Side-chain replacements in a nanobody against an AMP-binding protein

The target was an AMP-binding protein from Staphylococcaceae, possibly a single domain: MKDIVYSLIENEKNYPDQIAIRHNDETINYRELNQYTNRLAELIKDSQSPLIVYGHMSPYMIVGMLASLKAGCGYVPIDVSMPEDRISSIIEKVEPDYTLNTTESLLDIKHNHIFDLNIFNDMDTS

The starting nanobody, numbered sequentially like the target, was: QVQLVESGGGLVQAGGSLRLSCTASGYSIEDLDTAWYRQAPGKERELVAAIIFGILIDYADSVKGRFTISRDNTKNTVSLQMDSLKPEDTAVYYCNAWFFDYDEGRMKNFWGQGTQVTVSS

Predicted starting complex, target first:
């Protein structure tokens, strides 16, 4: 798992403008991937629990995973198809401090702070 | 329980090609993140290629442009096509997969037995 973080850092060093992730019309190059993951890792650095990463095949689920590995808290991926009962059960077990919602839908989870993708909108990507 | 079984290793001349295959059982490959690793004698195991969330495909710099990772969900396999092989690619190649086990509340990680690739000059 940490080996993947190392590999992506090396690729950012060598190929910063190459596309790292492409899904449909969404792309993230290696420079953006590193910047976004560092931003989120800083926001969750105090977490005592795994980061919930909520979505379905979004490039930003990769951002959530990598940020959690950089922060050292780990992650729990939750797909949008998962029934609400099961999500609630997982939340009770994991007791997360933070969630990254990679979807455009509102996600109502009691007892944690939910980040949406707007945390990346004001980043200087120059 | 996930089990991973590699095949396709062997001896090949430099400049040649091999295709490694890894068949998963116990889970759908669609629900797993997967990687190929390799370990040469006297060296640490290193990442070669990975598929994550079905959308990130990452390669080690040393294999970019020569190796291709892919998966076939209907055969429940992940494969590594290795072209333009060099003696430096000689290693034992391992299939690796992981997923979050919601019942146990933890990440689970699985390795295949490894398959030897030997590239002669």
């Amino acid at each position: 798992m940490k080996d993947i973080v190392y590999s992506l850092i090396e690729n950012e060093k060598n190929y910063p403008d190459q596309i790292a992730i492409r899904h449909n019309d969404e792309t993230i190059n290696y420079r953006e991937l590193n910047q976004y993951t560092n931003r989120l890792a800083e926001l969750i650095k105090d977490s005592q629990s795994p980061l919930i990463v909520y979505g379905h095949m979004s490039p930003y689920m990769i951002v959530g995973m990598l940020a959690s590995l950089k922060a050292g808290c780990g992650y729990v991926p939750i797909d949008v198809s998962m029934p609400e009962d099961r999500i609630s059960s997982i939340i009770e077990k994991v007791e997360p401090d933070y969630t990254l919602n990679t979807t455009e839908s509102l996600l109502d989870i009691k007892h944690n702070h939910i980040f949406d993708l707007n945390i990346f909108n004001d980043m200087d990507t120059s | 329980q996930v089990q991973l079984v590699e095949s396709g290793g062997g001896l090949v001349q430099a400049g040649g090609s091999l295709r490694l295959s890894c068949t998963a059982s116990g889970y759908s490959i669609e629900d797993l993140d997967t990687a190929w690793y390799r370990q040469a004698p006297g060296k640490e195991r290193e990442l070669v290629a990975a598929i994550i969330f079905g959308i990130l495909i990452d390669y080690a710099d040393s294999v970019k442009g020569r190796f291709t990772i892919s998966r076939d969900n209907t055969k429940n396999t992940v494969s590594l096509q290795m072209d333009s092989l060099k003696p430096e690619d000689t290693a034992v190649y391992y299939c690796n997969a992981w997923f979050f086990d919601y019942d146990e509340g933890r990440m689970k990680n699985f390795w295949g037995q490894g398959t030897q690739v030997t590239v002669s000059s």

All structures and outcomes here were predicted, not measured.

The first candidate changed binder phenylalanine 53 to tyrosine and isoleucine 55 to phenylalanine in CDR2, and phenylalanine 100 to isoleucine and aspartate 103 to alanine in CDR3. On the target, Phe53 had touched Met61, Ile62, Met65 and Pro77; Ile55 had touched Ile21, His23, Met57, Ser58, Pro59 and Ile62; Phe100 had covered Val76 and Pro77; and the Asp103 backbone had hydrogen-bonded to Lys93. Predicted binding dropped sharply. No reliable complex emerged, leaving the cause unresolved.

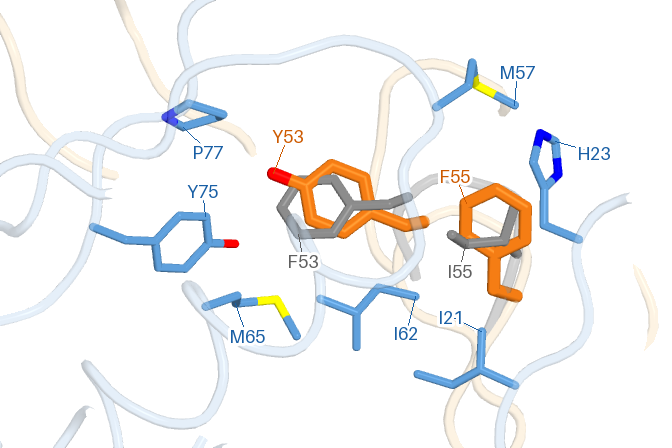
Binder positions 53 and 55 changed to tyrosine and phenylalanine (old gray, new orange), near target Ile21, Ile62 and Pro77 (blue). These views use one predicted model apiece and draw its polar contacts as dashes; a bond that most other predictions lack is treated as absent in the text.

The next changed isoleucine 52 to leucine and isoleucine 55 to serine. Ile52 had rested against target Ile4, Ile62 and Met65, beside the patch covered by Ile55. These replacements left a weaker predicted binder. Leucine retained only Ile4 and serine merely grazed His23 and Ile62, suggesting a loss of hydrophobic burial.

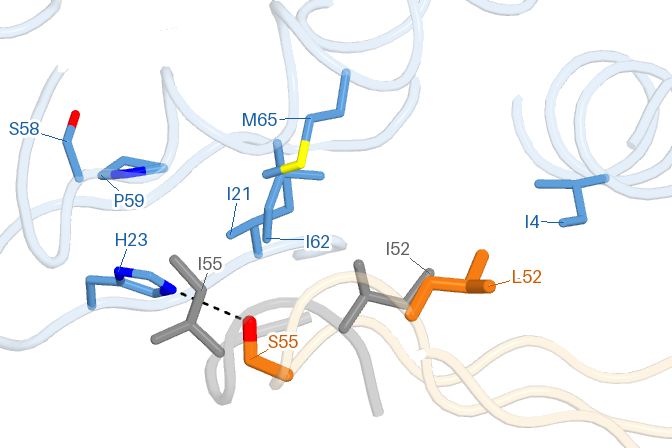
Isoleucine 52 to leucine and isoleucine 55 to serine, with target Ile4, His23 and Ile62.

Phenylalanine 53 to valine, at the target's Met61 to Met65 helical stretch, was paired with glycine 105 to leucine, where CDR3 had only brushed target Lys93. The variant was predicted to bind about as well as the starting design, which was retained. Valine reached only Ile62, but leucine lay against Lys93 and Val94, possibly compensating.

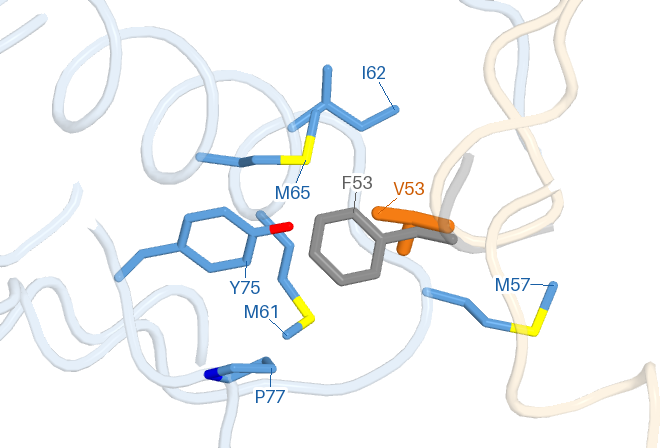
Phenylalanine 53 to valine, with target Met61, Ile62 and Met65.

Phenylalanine 53 to glutamate and phenylalanine 100 to asparagine followed, replacing the rings that flanked target Pro77. The modelled complex was far less stable. No dependable pose was found; polar groups may have been too costly to bury on this largely nonpolar surface.

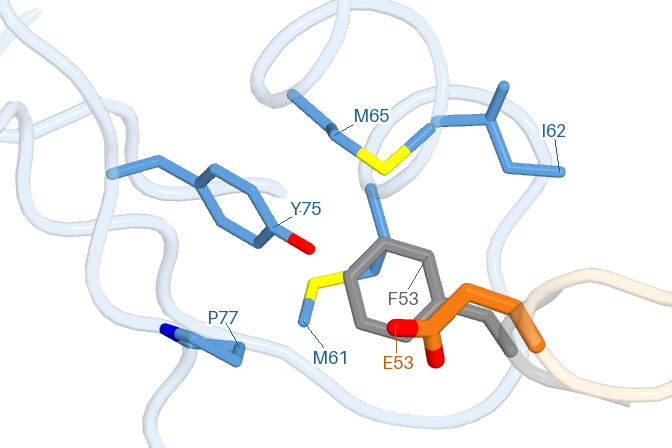
Phenylalanine 53 to glutamate, with target Ile62, Met65 and Pro77.

Another candidate changed isoleucine 57 to methionine, at a CDR2 position without steady contact, and methionine 107 to histidine, where CDR3 had leaned on target Tyr75. Predicted binding rose, and this became the best design so far. Histidine kept that packing and added a hydrogen bond to the Tyr75 backbone, while binder Ala50 met target Ile4. Met57 of the binder stayed unengaged, making histidine the likelier contributor.

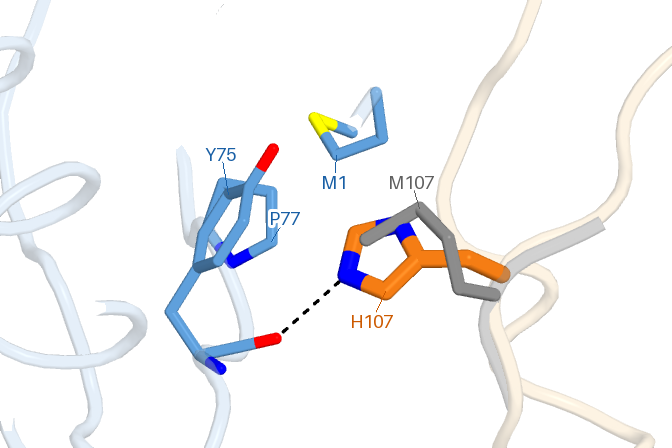
Methionine 107 to histidine, with target Tyr75 and Pro77.

Methionine 57 to isoleucine and histidine 107 to methionine reversed those changes, alongside aspartate 58 to leucine and glutamate 104 to aspartate. Asp58 in CDR2 had hydrogen-bonded to target Ser7 and Asn11, whereas Glu104 had scarcely reached Lys93. The result was a much weaker predicted binder. Leucine could not form those bonds, the Tyr75 bond disappeared, and binder Asp61 approached the like-charged target Glu10, all plausible costs.

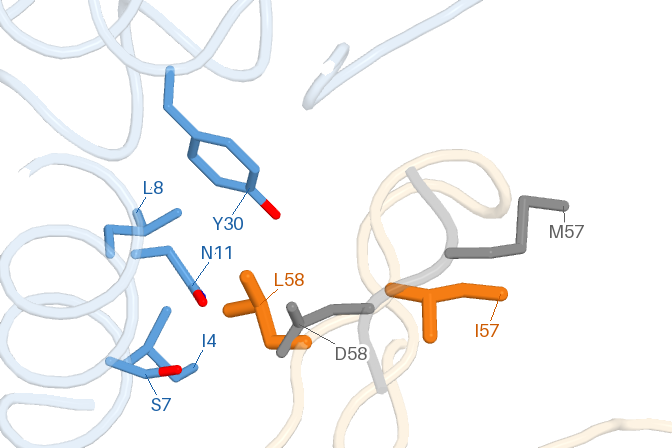
Aspartate 58 to leucine and methionine 57 to isoleucine, with target Ser7, Leu8 and Asn11.

Phenylalanine 53 to arginine was combined with glycine 54 to asparagine. The ring had spanned target Met61, Ile62, Met65 and Pro77, and the glycine had skimmed target Met57. This variant behaved as a poorer binder in the prediction. Arginine touched only Ile62 and asparagine added nothing, so the lost packing apparently went uncompensated.

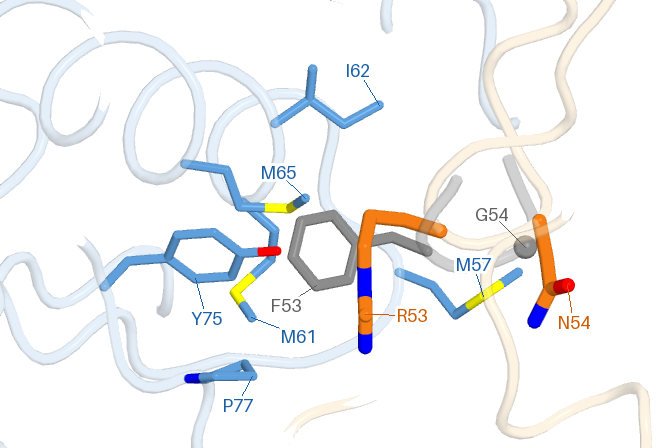
Phenylalanine 53 to arginine and glycine 54 to asparagine, with target Met57, Met61 and Ile62.

The next candidate changed leucine 56 to tyrosine, aspartate 58 to threonine, phenylalanine 100 to isoleucine and tyrosine 102 to valine. Leu56 had touched target Leu8, Ile21 and Ile62, while Tyr102 had bonded to the Pro77 backbone and contacted Val76, Met82, Arg86 and Ile90. The computed complex was less stable. The new tyrosine reached Ala20 and Leu33, and isoleucine reached Tyr75. However, threonine bonded only to Ser7, valine kept only Val76 and Ile90, and binder His107 left Tyr75; these losses probably outweighed the gains.

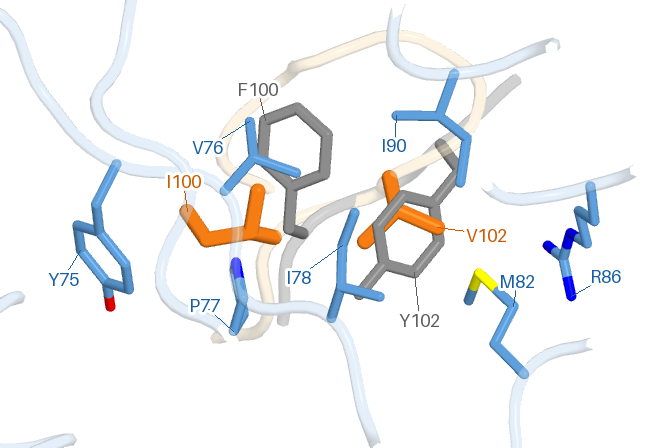
Tyrosine 102 to valine and phenylalanine 100 to isoleucine, with target Val76, Pro77 and Ile90.

Glycine 54 to histidine, aspartate 58 to glutamate, aspartate 103 to asparagine and glutamate 104 to methionine came next. These positions had faced target Met57, the Ser7 and Asn11 pair, and, for both CDR3 residues, Lys93. Predicted binding dropped. Histidine packed against Met57 and glutamate added a bond to Tyr30, but the bonds from binder positions 103 and 107 vanished, perhaps cancelling any benefit.

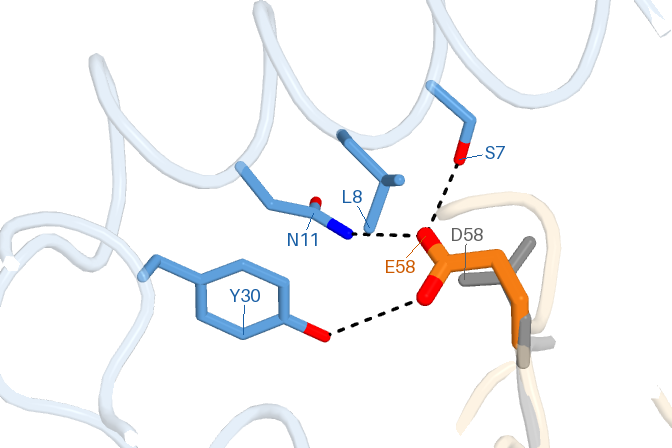
Aspartate 58 to glutamate, with target Ser7, Asn11 and Tyr30.

A further candidate changed alanine 50 to leucine, glycine 54 to isoleucine, phenylalanine 100 to isoleucine and aspartate 103 to lysine. The originals had met target Ile4, Met57, Val76 with Pro77, and Lys93, respectively. This left a far weaker predicted binder, without a trustworthy pose. Crowding in CDR2 or repulsion from Lys93 was conceivable, but neither could be established.

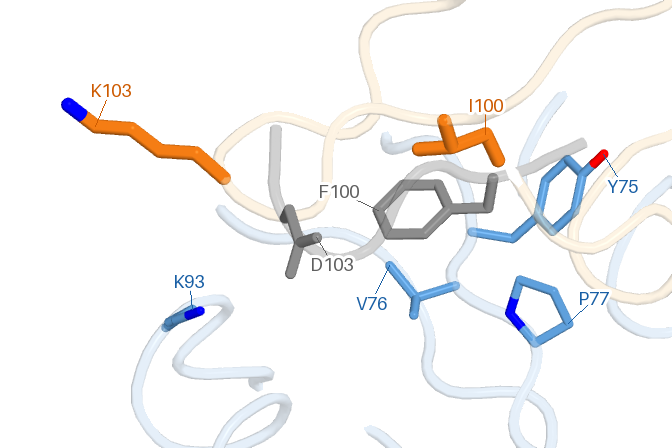
Phenylalanine 100 to isoleucine and aspartate 103 to lysine, with target Val76, Pro77 and Lys93.

Isoleucine 55 to glutamine accompanied histidine 107 to tyrosine. The isoleucine had lain between target Ile21, His23 and the Met57 to Pro59 loop, and the histidine against Tyr75. The variant was predicted to be severely compromised. Tyrosine preserved the histidine's interactions, whereas glutamine engaged only Met57. Despite its hydrogen bond to that backbone, glutamine probably replaced too little of the nonpolar packing.

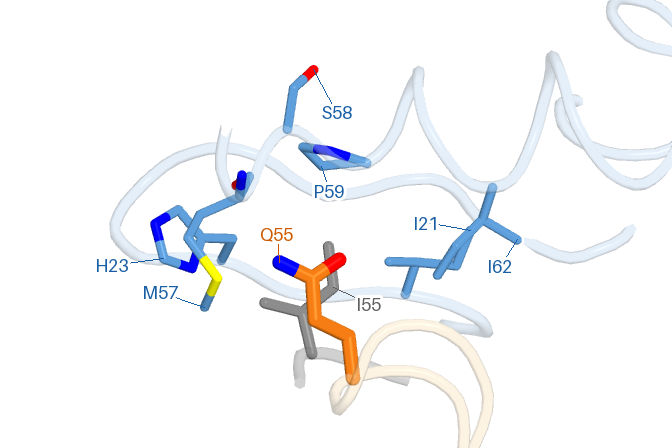
Isoleucine 55 to glutamine, with target Ile21, His23 and Met57.

Phenylalanine 100 to leucine and aspartate 103 to serine altered the contacts with target Val76, Pro77 and Lys93. The modelled complex was much less stable. Both new residues kept their predecessors' partners, and only the bond from binder His107 to Tyr75 was lost, so the contacts did not explain so large a decline.

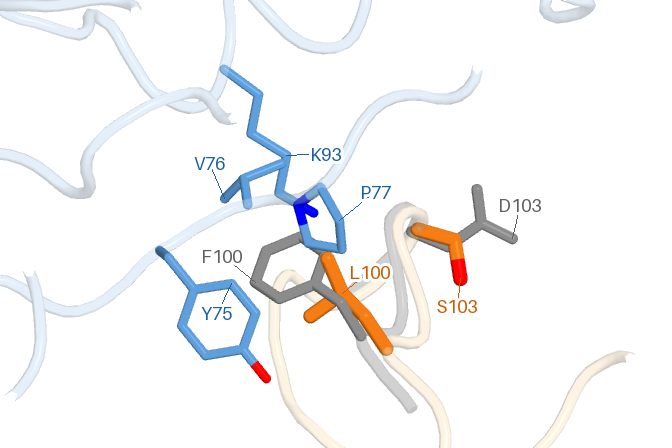
Phenylalanine 100 to leucine and aspartate 103 to serine, with target Val76, Pro77 and Lys93.

Isoleucine 55 to leucine, in the patch around target His23, was tried with glycine 105 to leucine, near target Lys93. Predicted binding rose, and both were carried forward. Leu55 exchanged Ile21 for Ile62 while keeping its other partners, and Leu105 packed against Lys93, although binder Asp103 lost its bond there. Preserved burial in CDR2 and added packing in CDR3 probably accounted for the gain.

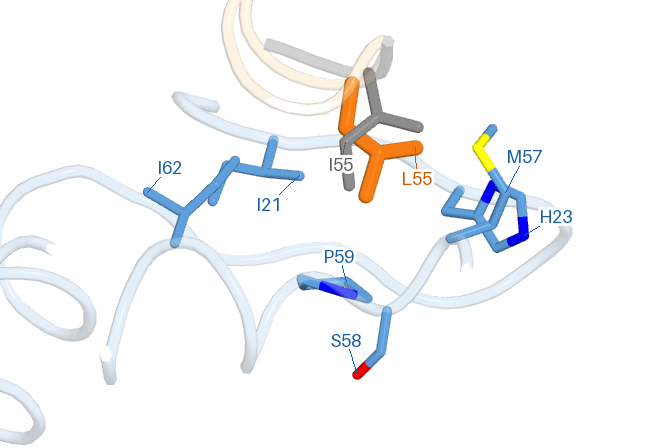
Isoleucine 55 to leucine, with target His23, Met57 and Ile62.

Phenylalanine 53 to tryptophan and leucine 55 to glutamate then changed the residues sharing target Ile62. They left a much weaker predicted binder. Tryptophan retained all the ring's partners except Met65, but glutamate held only His23, to which it hydrogen-bonded. A charge in place of hydrophobic packing seemed the larger cost.

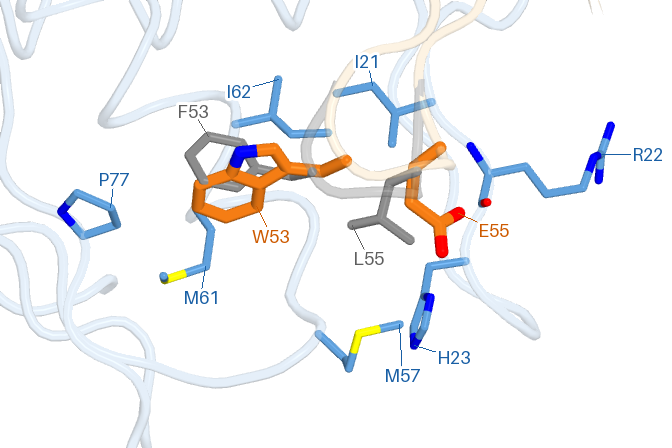
Phenylalanine 53 to tryptophan and leucine 55 to glutamate, with target His23, Met61 and Ile62.

Aspartate 58 to serine and phenylalanine 100 to proline replaced the partners of target Ser7 and Asn11, and of Val76 and Pro77. The variant behaved as a far poorer binder in the model. Serine formed neither hydrogen bond, proline kept only Pro77, and binder His107 lost its bond, suggesting that both sides of the interface had loosened.

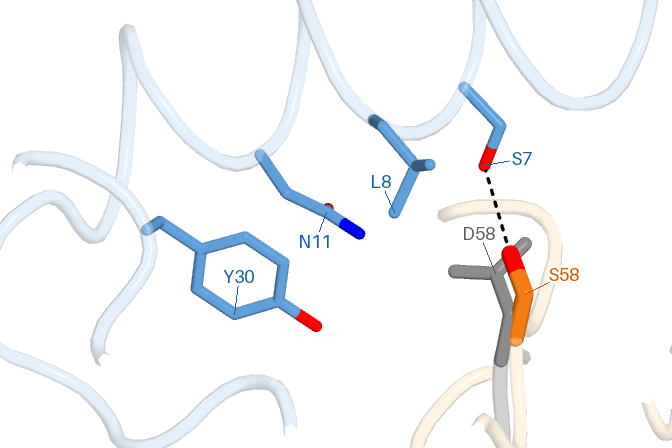
Aspartate 58 to serine, with target Ser7, Leu8 and Asn11.

Another candidate changed phenylalanine 53 to arginine, leucine 56 to methionine, aspartate 103 to glutamate and lysine 108 to glutamine. Phe53 and Leu56 had surrounded target Ile62, while neither CDR3 residue had made steady contact. The predicted complex was more stable, and this became the best design so far. Arginine now bonded to the target His56 backbone while packing against Met61 and Ile62, and methionine contacted Ala20, Ile21, Leu33 and Ile62. Binder Leu55 gained a backbone bond with target Arg22, and Asp58 bonded to Tyr30. The loop had apparently resettled, so arginine's value probably depended on its neighbours.

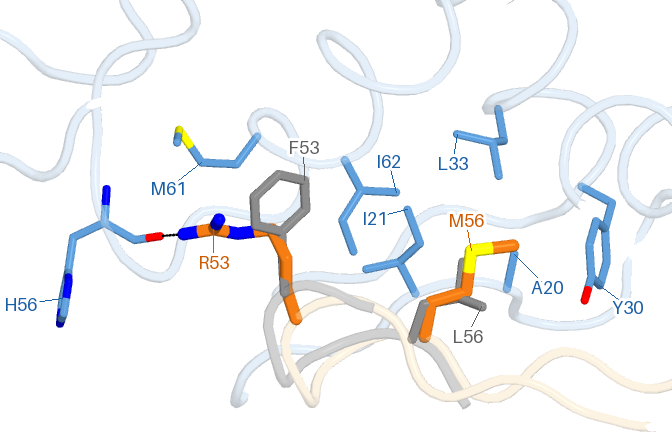
Phenylalanine 53 to arginine and leucine 56 to methionine, with target Ile21, Leu33, His56 and Ile62.

Isoleucine 52 to phenylalanine was combined with tyrosine 102 to proline, leucine 105 to asparagine and asparagine 109 to aspartate. On the target, Ile52 had touched Ile4, Ile62 and Met65; Tyr102 had engaged Pro77, Met82 and Ile90; Leu105 had covered Lys93; and Asn109 had lacked a steady partner. Predicted binding dropped steeply. Phenylalanine kept the same partners, but proline and asparagine made only glancing contact, pointing to lost CDR3 anchoring. Framework contacts with target Asp3 also disappeared.

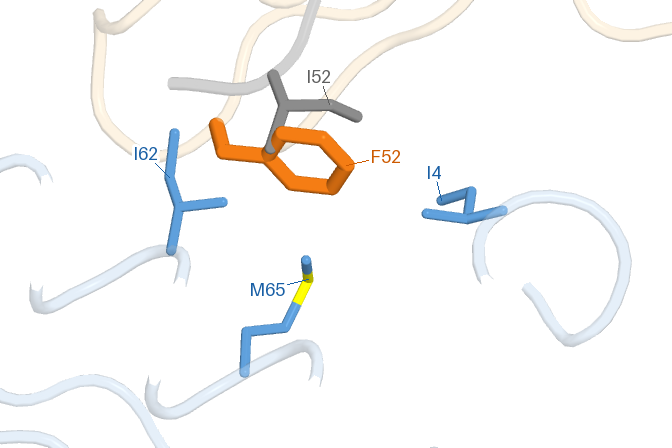
Isoleucine 52 to phenylalanine, with target Ile4, Ile62 and Met65.

The best design overall carried Arg53, Leu55, Met56, Met57, Glu103, Leu105, His107 and Gln108, and was predicted to bind far better than the start: QVQLVESGGGLVQAGGSLRLSCTASGYSIEDLDTAWYRQAPGKERELVAAIIRGLMMDYADSVKGRFTISRDNTKNTVSLQMDSLKPEDTAVYYCNAWFFDYEELRHQNFWGQGTQVTVSS

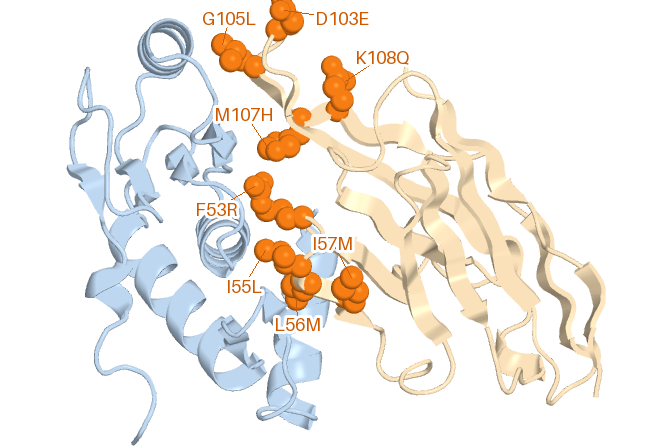
The final complex, with the target pale blue, the binder pale orange and the changed side chains as orange spheres.

Although replacements were never tested singly, the predictions favored aliphatic side chains at binder positions 52, 55 and 56, covering the target surface from Ile4 and Ile62 to Ile21 and His23. Position 53 accepted phenylalanine or, in a suitable context, valine or arginine. Asp58 supplied hydrogen bonds to target Ser7, Asn11 and Tyr30, while the framework held target Asp3 and Tyr15. In CDR3, the predictions favored aromatic Phe100 and Tyr102 around target Pro77, leucine at 105 against Lys93, and histidine at 107 bonding to Tyr75. They argued against polar residues at 55, replacing Gly54 or Asp58, and giving up either ring at 100 or 102.